# Recognition of ribosomal protein uL14c by a nanobody

The target was uL14c, a protein of the large subunit of the chloroplast ribosome.

Target sequence: MIQPQTHLNVADNSGARELMCIRIIGASNRRYARIGDVIVAVIKEAIPNTPLERSEVIRAVVVRTCKELKRDNGMIIRYDDNAAVIIDQEGNPKGTRIFGAIARELRQKFAKIVSLAPEVL

Starting nanobody sequence: DVQLVESGGGLVQAGGSLRLSCAASGFTFDVDLTYWGRQAPGKGREWVSGISDDDDQIAYASSVKGRFTISRDNAKNTLYLQMNNLKPEDTALYYCARILSESSLYGYWGQGTQVTVSS

Modelled complex:
Amino acid sequence: MIQPQTHLNVADNSGARELMCIRIIGASNRRYARIGDVIVAVIKEAIPNTPLERSEVIRAVVVRTCKELKRDNGMIIRYDDNAAVIIDQEGNPKGTRIFGAIARELRQKFAKIVSLAPEVL
Amino acid sequence: DVQLVESGGGLVQAGGSLRLSCAASGFTFDVDLTYWGRQAPGKGREWVSGISDDDDQIAYASSVKGRFTISRDNAKNTLYLQMNNLKPEDTALYYCARILSESSLYGYWGQGTQVTVSS
Repeated sequence: MIQPQTHLNVADNSGARELMCIRIIGASNRRYARIGDVIVAVIKEAIPNTPLERSEVIRAVVVRTCKELKRDNGMIIRYDDNAAVIIDQEGNPKGTRIFGAIARELRQKFAKIVSLAPEVL
Repeated sequence: DVQLVESGGGLVQAGGSLRLSCAASGFTFDVDLTYWGRQAPGKGREWVSGISDDDDQIAYASSVKGRFTISRDNAKNTLYLQMNNLKPEDTALYYCARILSESSLYGYWGQGTQVTVSS
């Protein structure tokens, strides 16, 4: 379950490697973030000499989760990690590449992120 | 105009406690998150703890969880950080920041208050 204090991998080439969730956007009724939710997170690890730095606060979209996802056809899918893509305030990805598989459920709201992904499951 | 003023820092022995305050003045603002950060000499900045304005979601860095407590008094427009069981590695300049809801990079921060923990 993704909630405040949960660590996430960064699934893009923005320069950040690891995040910690500190807030789920729109969460007056939400206790956990799902695929497609936007979180506010702090960068825990970043690549040297990039624009993004450790302890910087950013927004990100959850693109993979270890929590089981039940689809309409009865299929249950679960990813190997919790991962997010860093976004600007308009929802556009900060990076130019997405690493690993991301959930197809993102297509409606985050089509640009989906277009950059090598694999959509 | 808009100011954040930290106070409550000082010199304290290891194992001791301090309570930091961050008073906001000169504004009413939309914020997504209010937080404490710290910077030790020769080290990068470290995010310490944050509290959201609209639903009181609270998070702590692992290095301080269980020892520090963040809180907010909206009537006084003041953020607090209660620091217990202080360690020499907690020595740093502590600052508060507030982030506007439209951008995680927009915000206001103060000049900070020095905390020094002696062994």

The site lay mainly on the target's β-strands, where nonpolar M20, I22, I25, V40, V42 and V57 mingled with polar Q5 and S55 and charged R23 and R59. Loops contributed P4, R54 and Q89.

All structures and binding effects described here were computed, not measured. Residues are numbered sequentially along each chain, not by an antibody scheme. Each design was compared with the parent sequence, meaning the best one found up to that point. The first parent was the starting nanobody, which could not be placed on the target with confidence.

## 1. S52->D and L105->D

S52->D in CDR2 with L105->D in CDR3 gave what was predicted to be a worse binder. Both replacements added negative charge, one at the expense of a nonpolar side chain. Neither this design nor its parent had a reliable binding mode, so no contact could explain the difference. The starting sequence was retained.

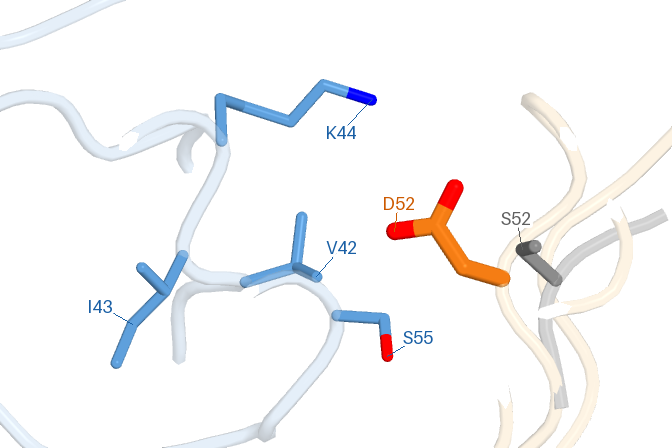
S52->D in superimposed models near target V42, I43, K44 and S55, with the old side chain gray, the new one orange and target residues blue. Here and below, any dashes link polar atoms that lie close in one sampled model; some don't hold up in repeat predictions, and the text doesn't count them.

## 2. E102->L and S103->L

The predicted affinity conferred by E102->L and S103->L, both in CDR3, far exceeded that of the parent sequence. A well-defined complex appeared, in which binder L102 lay against target R23, I25 and V40 and formed a backbone hydrogen bond to target R59. Binder L103 rested on target Q89.

Leucine plausibly suited the nonpolar I25 and V40 better than glutamate, whose charge is costly to remove from water, although the two replacements were not tested separately. This design became the parent sequence.

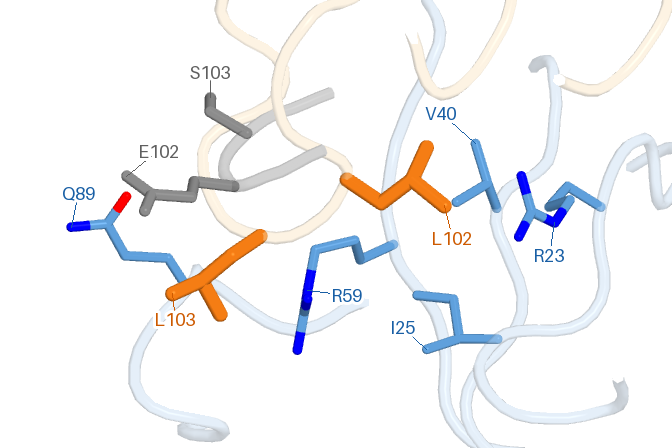
E102->L and S103->L in superimposed models, with target R23, I25, V40, R59 and Q89.

## 3. S52->Q

The computed effect of S52->Q in CDR2 was a large reduction in target engagement. The small serine had sat against target R23, and with glutamine the nanobody no longer had a convincing placement. The longer side chain may have crowded this part of the interface.

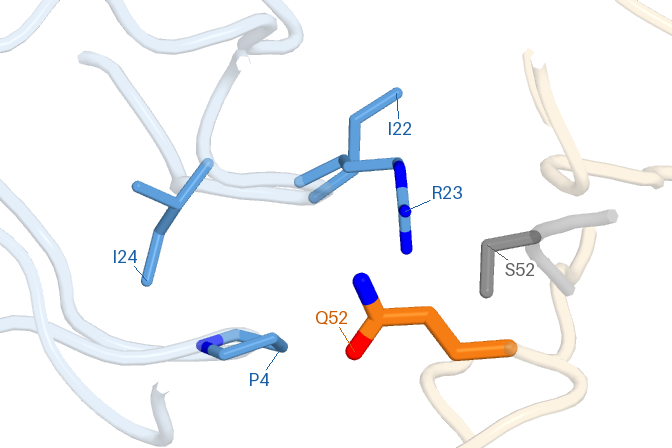
S52->Q beside target P4, I22, R23 and I24.

## 4. L33->V and A59->H

L33->V in CDR1 and A59->H in CDR2 left the nanobody a much weaker predicted binder. Both original residues had touched target I22, and the modelled complex became unreliable without them. Valine has less reach than leucine, while histidine is larger and more polar than alanine, so either could have spoiled the fit around that isoleucine.

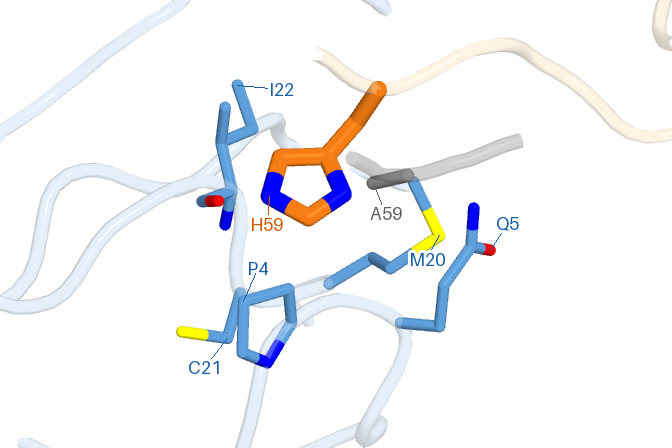
A59->H with target P4, Q5, M20, C21 and I22.

## 5. D32->Y and D53->Q

The variant carrying D32->Y in CDR1 and D53->Q in CDR2 was predicted to lose much of its affinity. Binder D53 had formed a salt bridge with target R23, which binder D32 only grazed. The new design lacked both carboxylates and had no dependable pose. Lost charge pairing was one possible cause, and the bulk of tyrosine another.

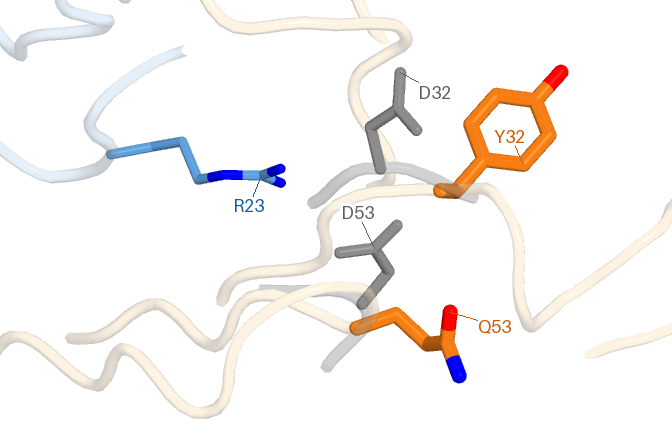
D32->Y and D53->Q in superimposed models, with target R23.

## 6. S52->N and D53->Y

S52->N with D53->Y, both in CDR2, made what was expected to be a far worse binder. The serine had contacted target R23 and the aspartate had paired with its charge, but the variant could not be positioned with confidence. Two larger, neutral side chains presumably matched the arginine's surroundings less well, though their separate effects were unknown.

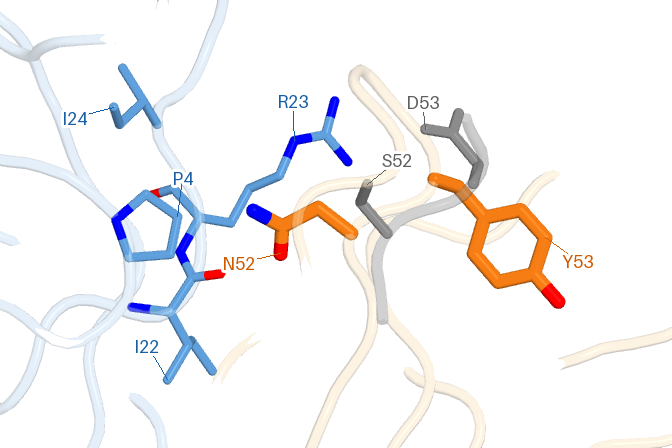
S52->N and D53->Y in superimposed models, with target P4, I22, R23 and I24.

## 7. L33->Y and Q57->Y

With L33->Y in CDR1 and Q57->Y in CDR2, computed affinity trailed far behind that of the parent sequence. Binder L33 had leaned on target I22. Binder Q57 had fitted against target P4, R23 and I24 and hydrogen-bonded to the I24 backbone. No trustworthy complex remained, perhaps because a rigid aromatic ring could not stand in for the leucine, the flexible amide, or both.

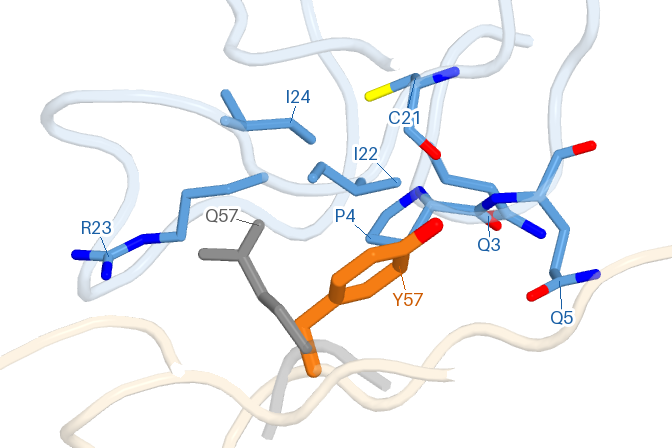
Q57->Y in superimposed models, with target P4, Q5, I22, R23 and I24.

## 8. L102->F

L102->F in CDR3 sharply reduced modelled target engagement. Leucine had nestled against target R23, I25 and V40, whereas phenylalanine left the binding mode uncertain. Because both residues are nonpolar, this single replacement suggested that the patch also selected for size and shape, accepting a branched aliphatic group more readily than a broad, flat ring.

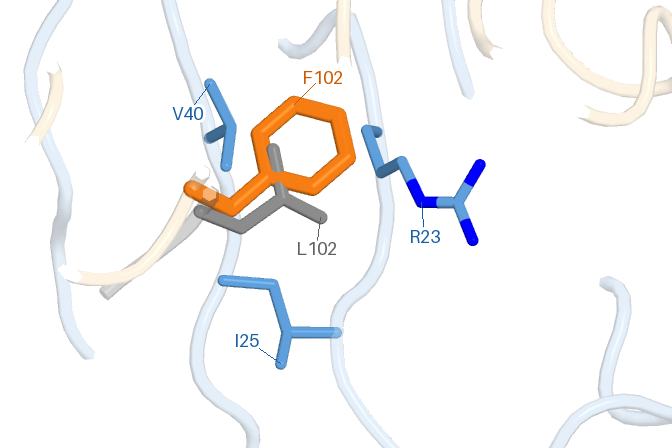
L102->F beside target R23, I25 and V40.

## 9. G107->Q

G107->Q in CDR3 left the nanobody a stronger predicted binder. Glycine had made no consistent contact, and glutamine only brushed target V57. Elsewhere, binder W47 gained a backbone hydrogen bond to target S55 and binder A59 met target Q5, while binder L102 lost its contact with target V40.

So light a touch from the glutamine suggested an indirect benefit, perhaps a small change in how the nanobody was seated. Q107 joined the two leucines in the parent sequence.

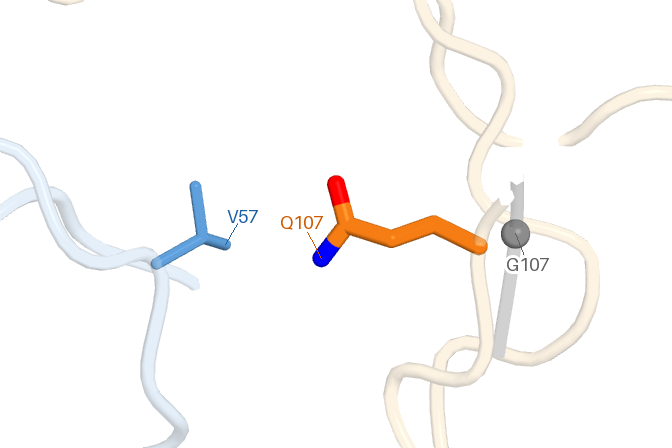
G107->Q with target V57.

## 10. S104->Q

The S104->Q variant lost predicted affinity. This CDR3 position made only glancing contact with target Q89, whether it held serine or glutamine. The longer amide found no new partner, but the contacts did not otherwise account for the decline. Serine was kept.

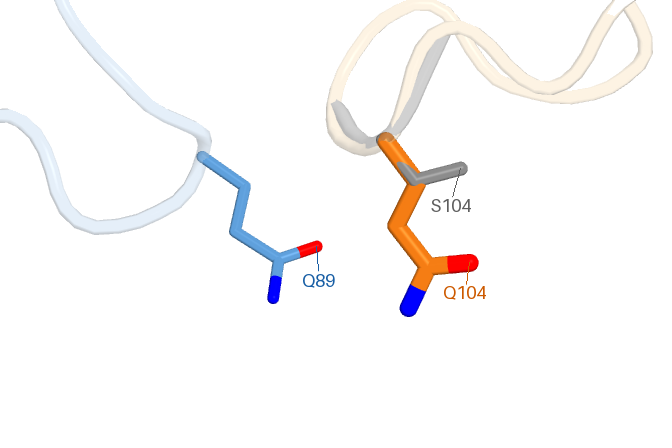
S104->Q with target Q89.

## 11. D53->W and I58->M

D53->W with I58->M, both in CDR2, produced a worse binder in the calculations. In the current parent, binder D53 no longer held its earlier salt bridge or any persistent contact, and tryptophan made none either. Binder position 58 skimmed target P4 and Q5 before and after. Farther away, binder L102 lost its packing against target R23, hinting at an indirect disturbance that could not be assigned to either replacement.

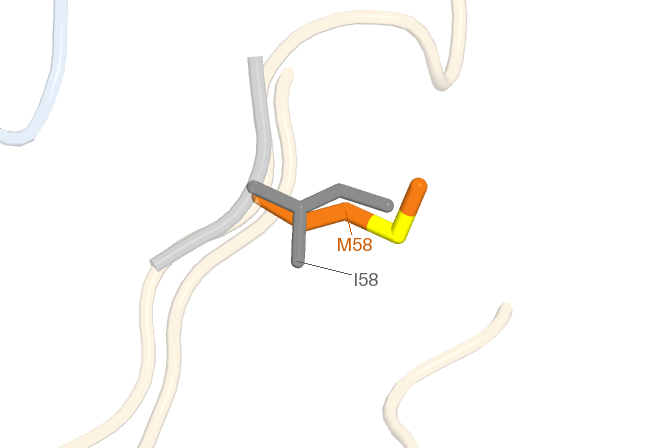
I58->M in the binder, with no target residue near enough to be drawn.

## 12. I58->V

The expected affinity conferred by I58->V in CDR2 roughly equalled that of the parent sequence. Valine, like isoleucine, scarcely reached target P4 and Q5, which may explain why trimming one carbon mattered so little. Binder A59 lost contact with target I22 at no evident cost. The replacement was not carried forward.

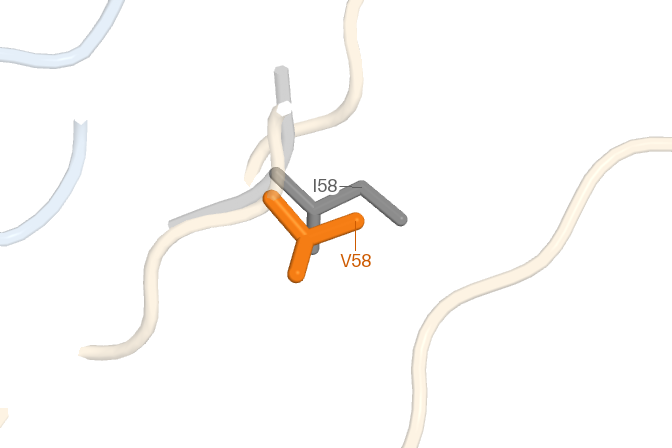
I58->V in the binder, with no target residue within drawing range.

## 13. D53->N and Q57->Y

The joint effect of D53->N and Q57->Y in CDR2 was to reduce predicted engagement greatly, leaving no secure pose. Binder D53 had lacked a steady partner, whereas binder Q57 had contacted target P4 and R23 and hydrogen-bonded to the target's I24 backbone. That made tyrosine the likelier cause, although removal of the aspartate's charge could also have contributed.

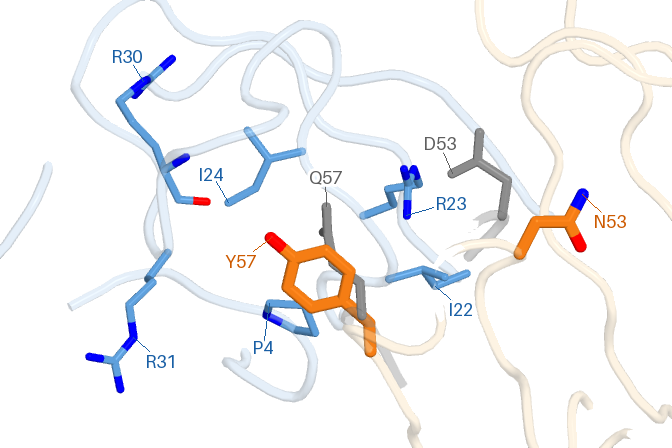
D53->N and Q57->Y with target P4, I22, R23, I24, R30 and R31.

## 14. L102->N and L103->F

L102->N and L103->F in CDR3 left the nanobody a weaker binder in the model. Asparagine gave up leucine's packing against target R23 and I25 and the backbone hydrogen bond to target R59, which it now merely grazed. Phenylalanine only brushed target R59 and Q89, where leucine had rested on Q89.

Binder I99 gained contact with target V57, but binder L105 parted from target V40 and V57, and binder A59 from target Q5. The complex survived, apparently with CDR3 seated more loosely on the nonpolar surface.

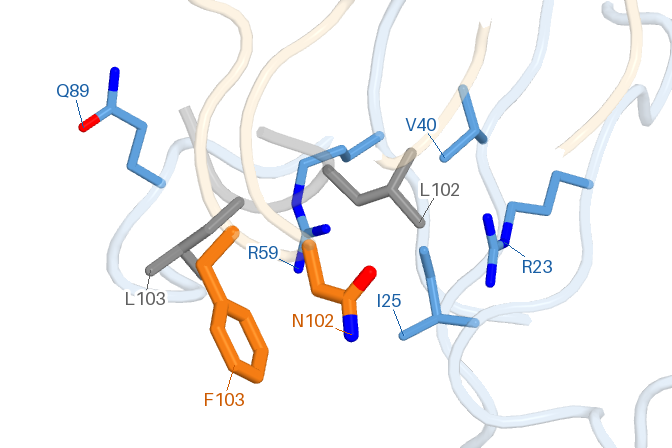
L102->N and L103->F with target R23, I25, V40, R59 and Q89.

## 15. L33->Q and L102->E

The variant with L33->Q in CDR1 and L102->E in CDR3 suffered a large loss of computed affinity and had no clear binding mode. Binder L33 had covered target I22, and binder L102 had lain on target R23 and I25. Both replacements offered polar groups to nonpolar partners. Any attraction between the restored glutamate and the target's arginines was apparently too small to compensate.

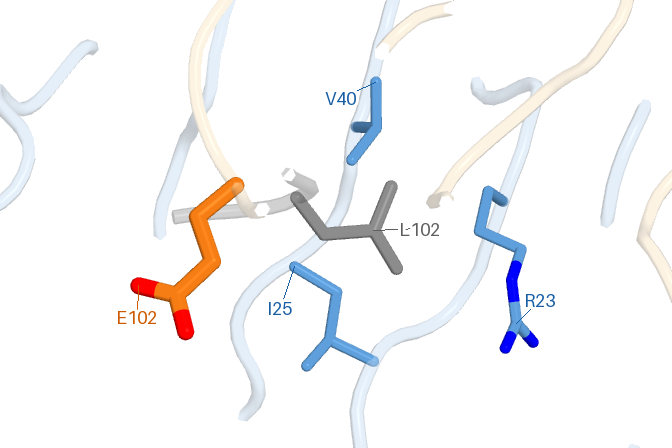
L102->E in superimposed models, with target R23, I25 and V40.

## 16. F29->Y and D55->G

F29->Y in CDR1 with D55->G in CDR2 gave what was predicted to be a better binder. Neither position made sustained contact with the target before or after, so the contacts did not explain the gain. Glycine may have eased a turn in CDR2, or the tyrosine hydroxyl may have steadied CDR1, but both ideas were conjecture. The pair entered the parent sequence.

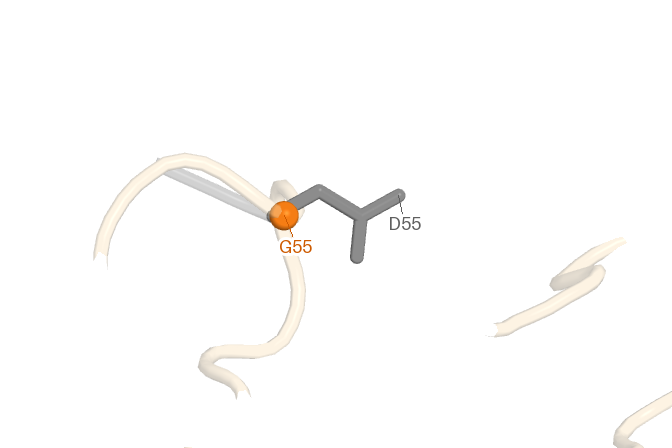
D55->G in the binder, with no target residue close enough to appear.

## 17. Q57->Y and L102->Y

The modelled affinity conferred by Q57->Y in CDR2 and L102->Y in CDR3 fell far short of the parent's. The original residues had both contacted target R23, with hydrogen bonds from binder Q57 to the target's I24 backbone and from the binder's L102 backbone to target R59. The variant could not be placed reliably. Poorly fitting rings would agree with the earlier aromatic replacements, although tyrosine was not tested alone at either position.

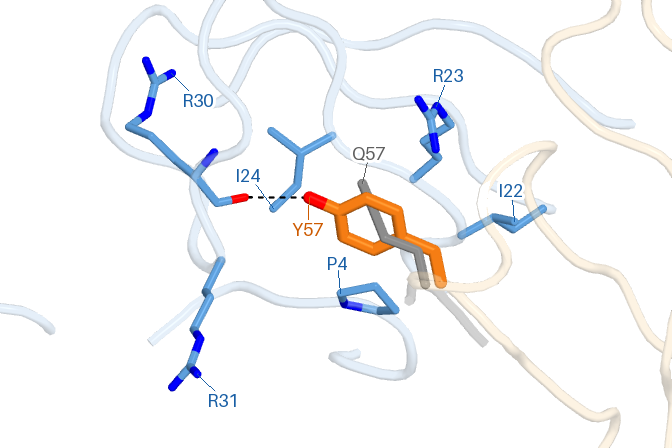
Q57->Y with target P4, I22, R23, I24, R30 and R31.

## 18. Q57->L

Q57->L in CDR2 greatly reduced predicted engagement relative to the parent sequence. Leucine still lay against target R23 but lost the contact with target P4 and the hydrogen bond to the target's I24 backbone. Binder L102 regained target V40, yet binder W47 lost its hydrogen bond to target S55, and binder A59 and K65 separated from target I22 and Q5, respectively.

Leucine is close to glutamine in size, but its side chain cannot form hydrogen bonds. The amide therefore seemed to help hold the wider interface in register.

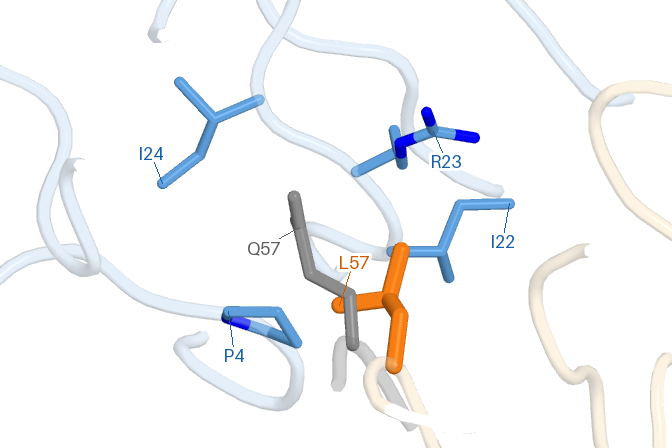
Q57->L beside target P4, I22, R23 and I24.

## The resulting nanobody and the target's preferences

The best sequence was design 16, a far better predicted binder than the start, with a confidently modelled interface. It carried F29->Y, D55->G, E102->L, S103->L and G107->Q.

Final sequence: DVQLVESGGGLVQAGGSLRLSCAASGFTYDVDLTYWGRQAPGKGREWVSGISDDGDQIAYASSVKGRFTISRDNAKNTLYLQMNNLKPEDTALYYCARILSLLSLYQYWGQGTQVTVSS

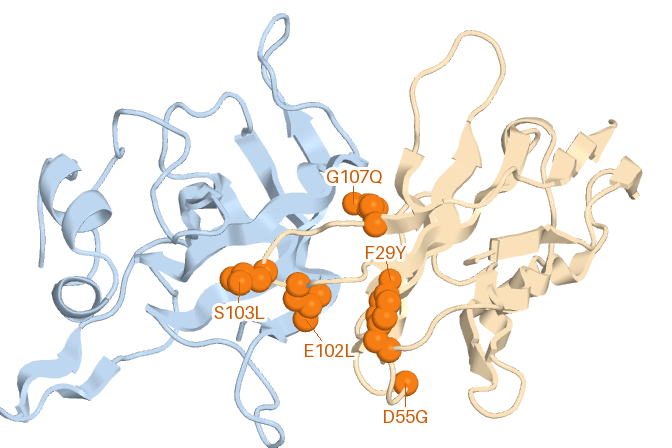
The whole final complex, with the target pale blue, the binder pale orange and side chains that differ from the start as orange spheres.

The predictions favored aliphatic side chains in CDR3. Binder L102 lay on target R23 and I25 with a backbone hydrogen bond to R59, binder L103 met target Q89, and binder L105 spread across target V40, V57, I58 and R59. Binder L33 and A59 converged on target I22, and binder Y35 covered target V57.

The framework also took part. Binder W47 laid its ring against target M20, I22, V42 and S55, and binder K65 touched target Q5. Backbone hydrogen bonds joined binder R45 and W47 to target S55, and binder Y60 to target Q5.

Single replacements gave the clearest guidance. In the binder, the predictions favored a hydrogen-bonding glutamine over leucine at 57, leucine over phenylalanine at 102, a small serine over glutamine at 52 and 104, and glutamine over glycine at 107, while position 58 tolerated valine. Y29 and G55 were favored only as a pair. With the caution owed to combined replacements, the predictions argued against tyrosine at 57, polar or charged residues at 102, and changes to L33 or A59, whose nonpolar side chains fitted around the target's I22.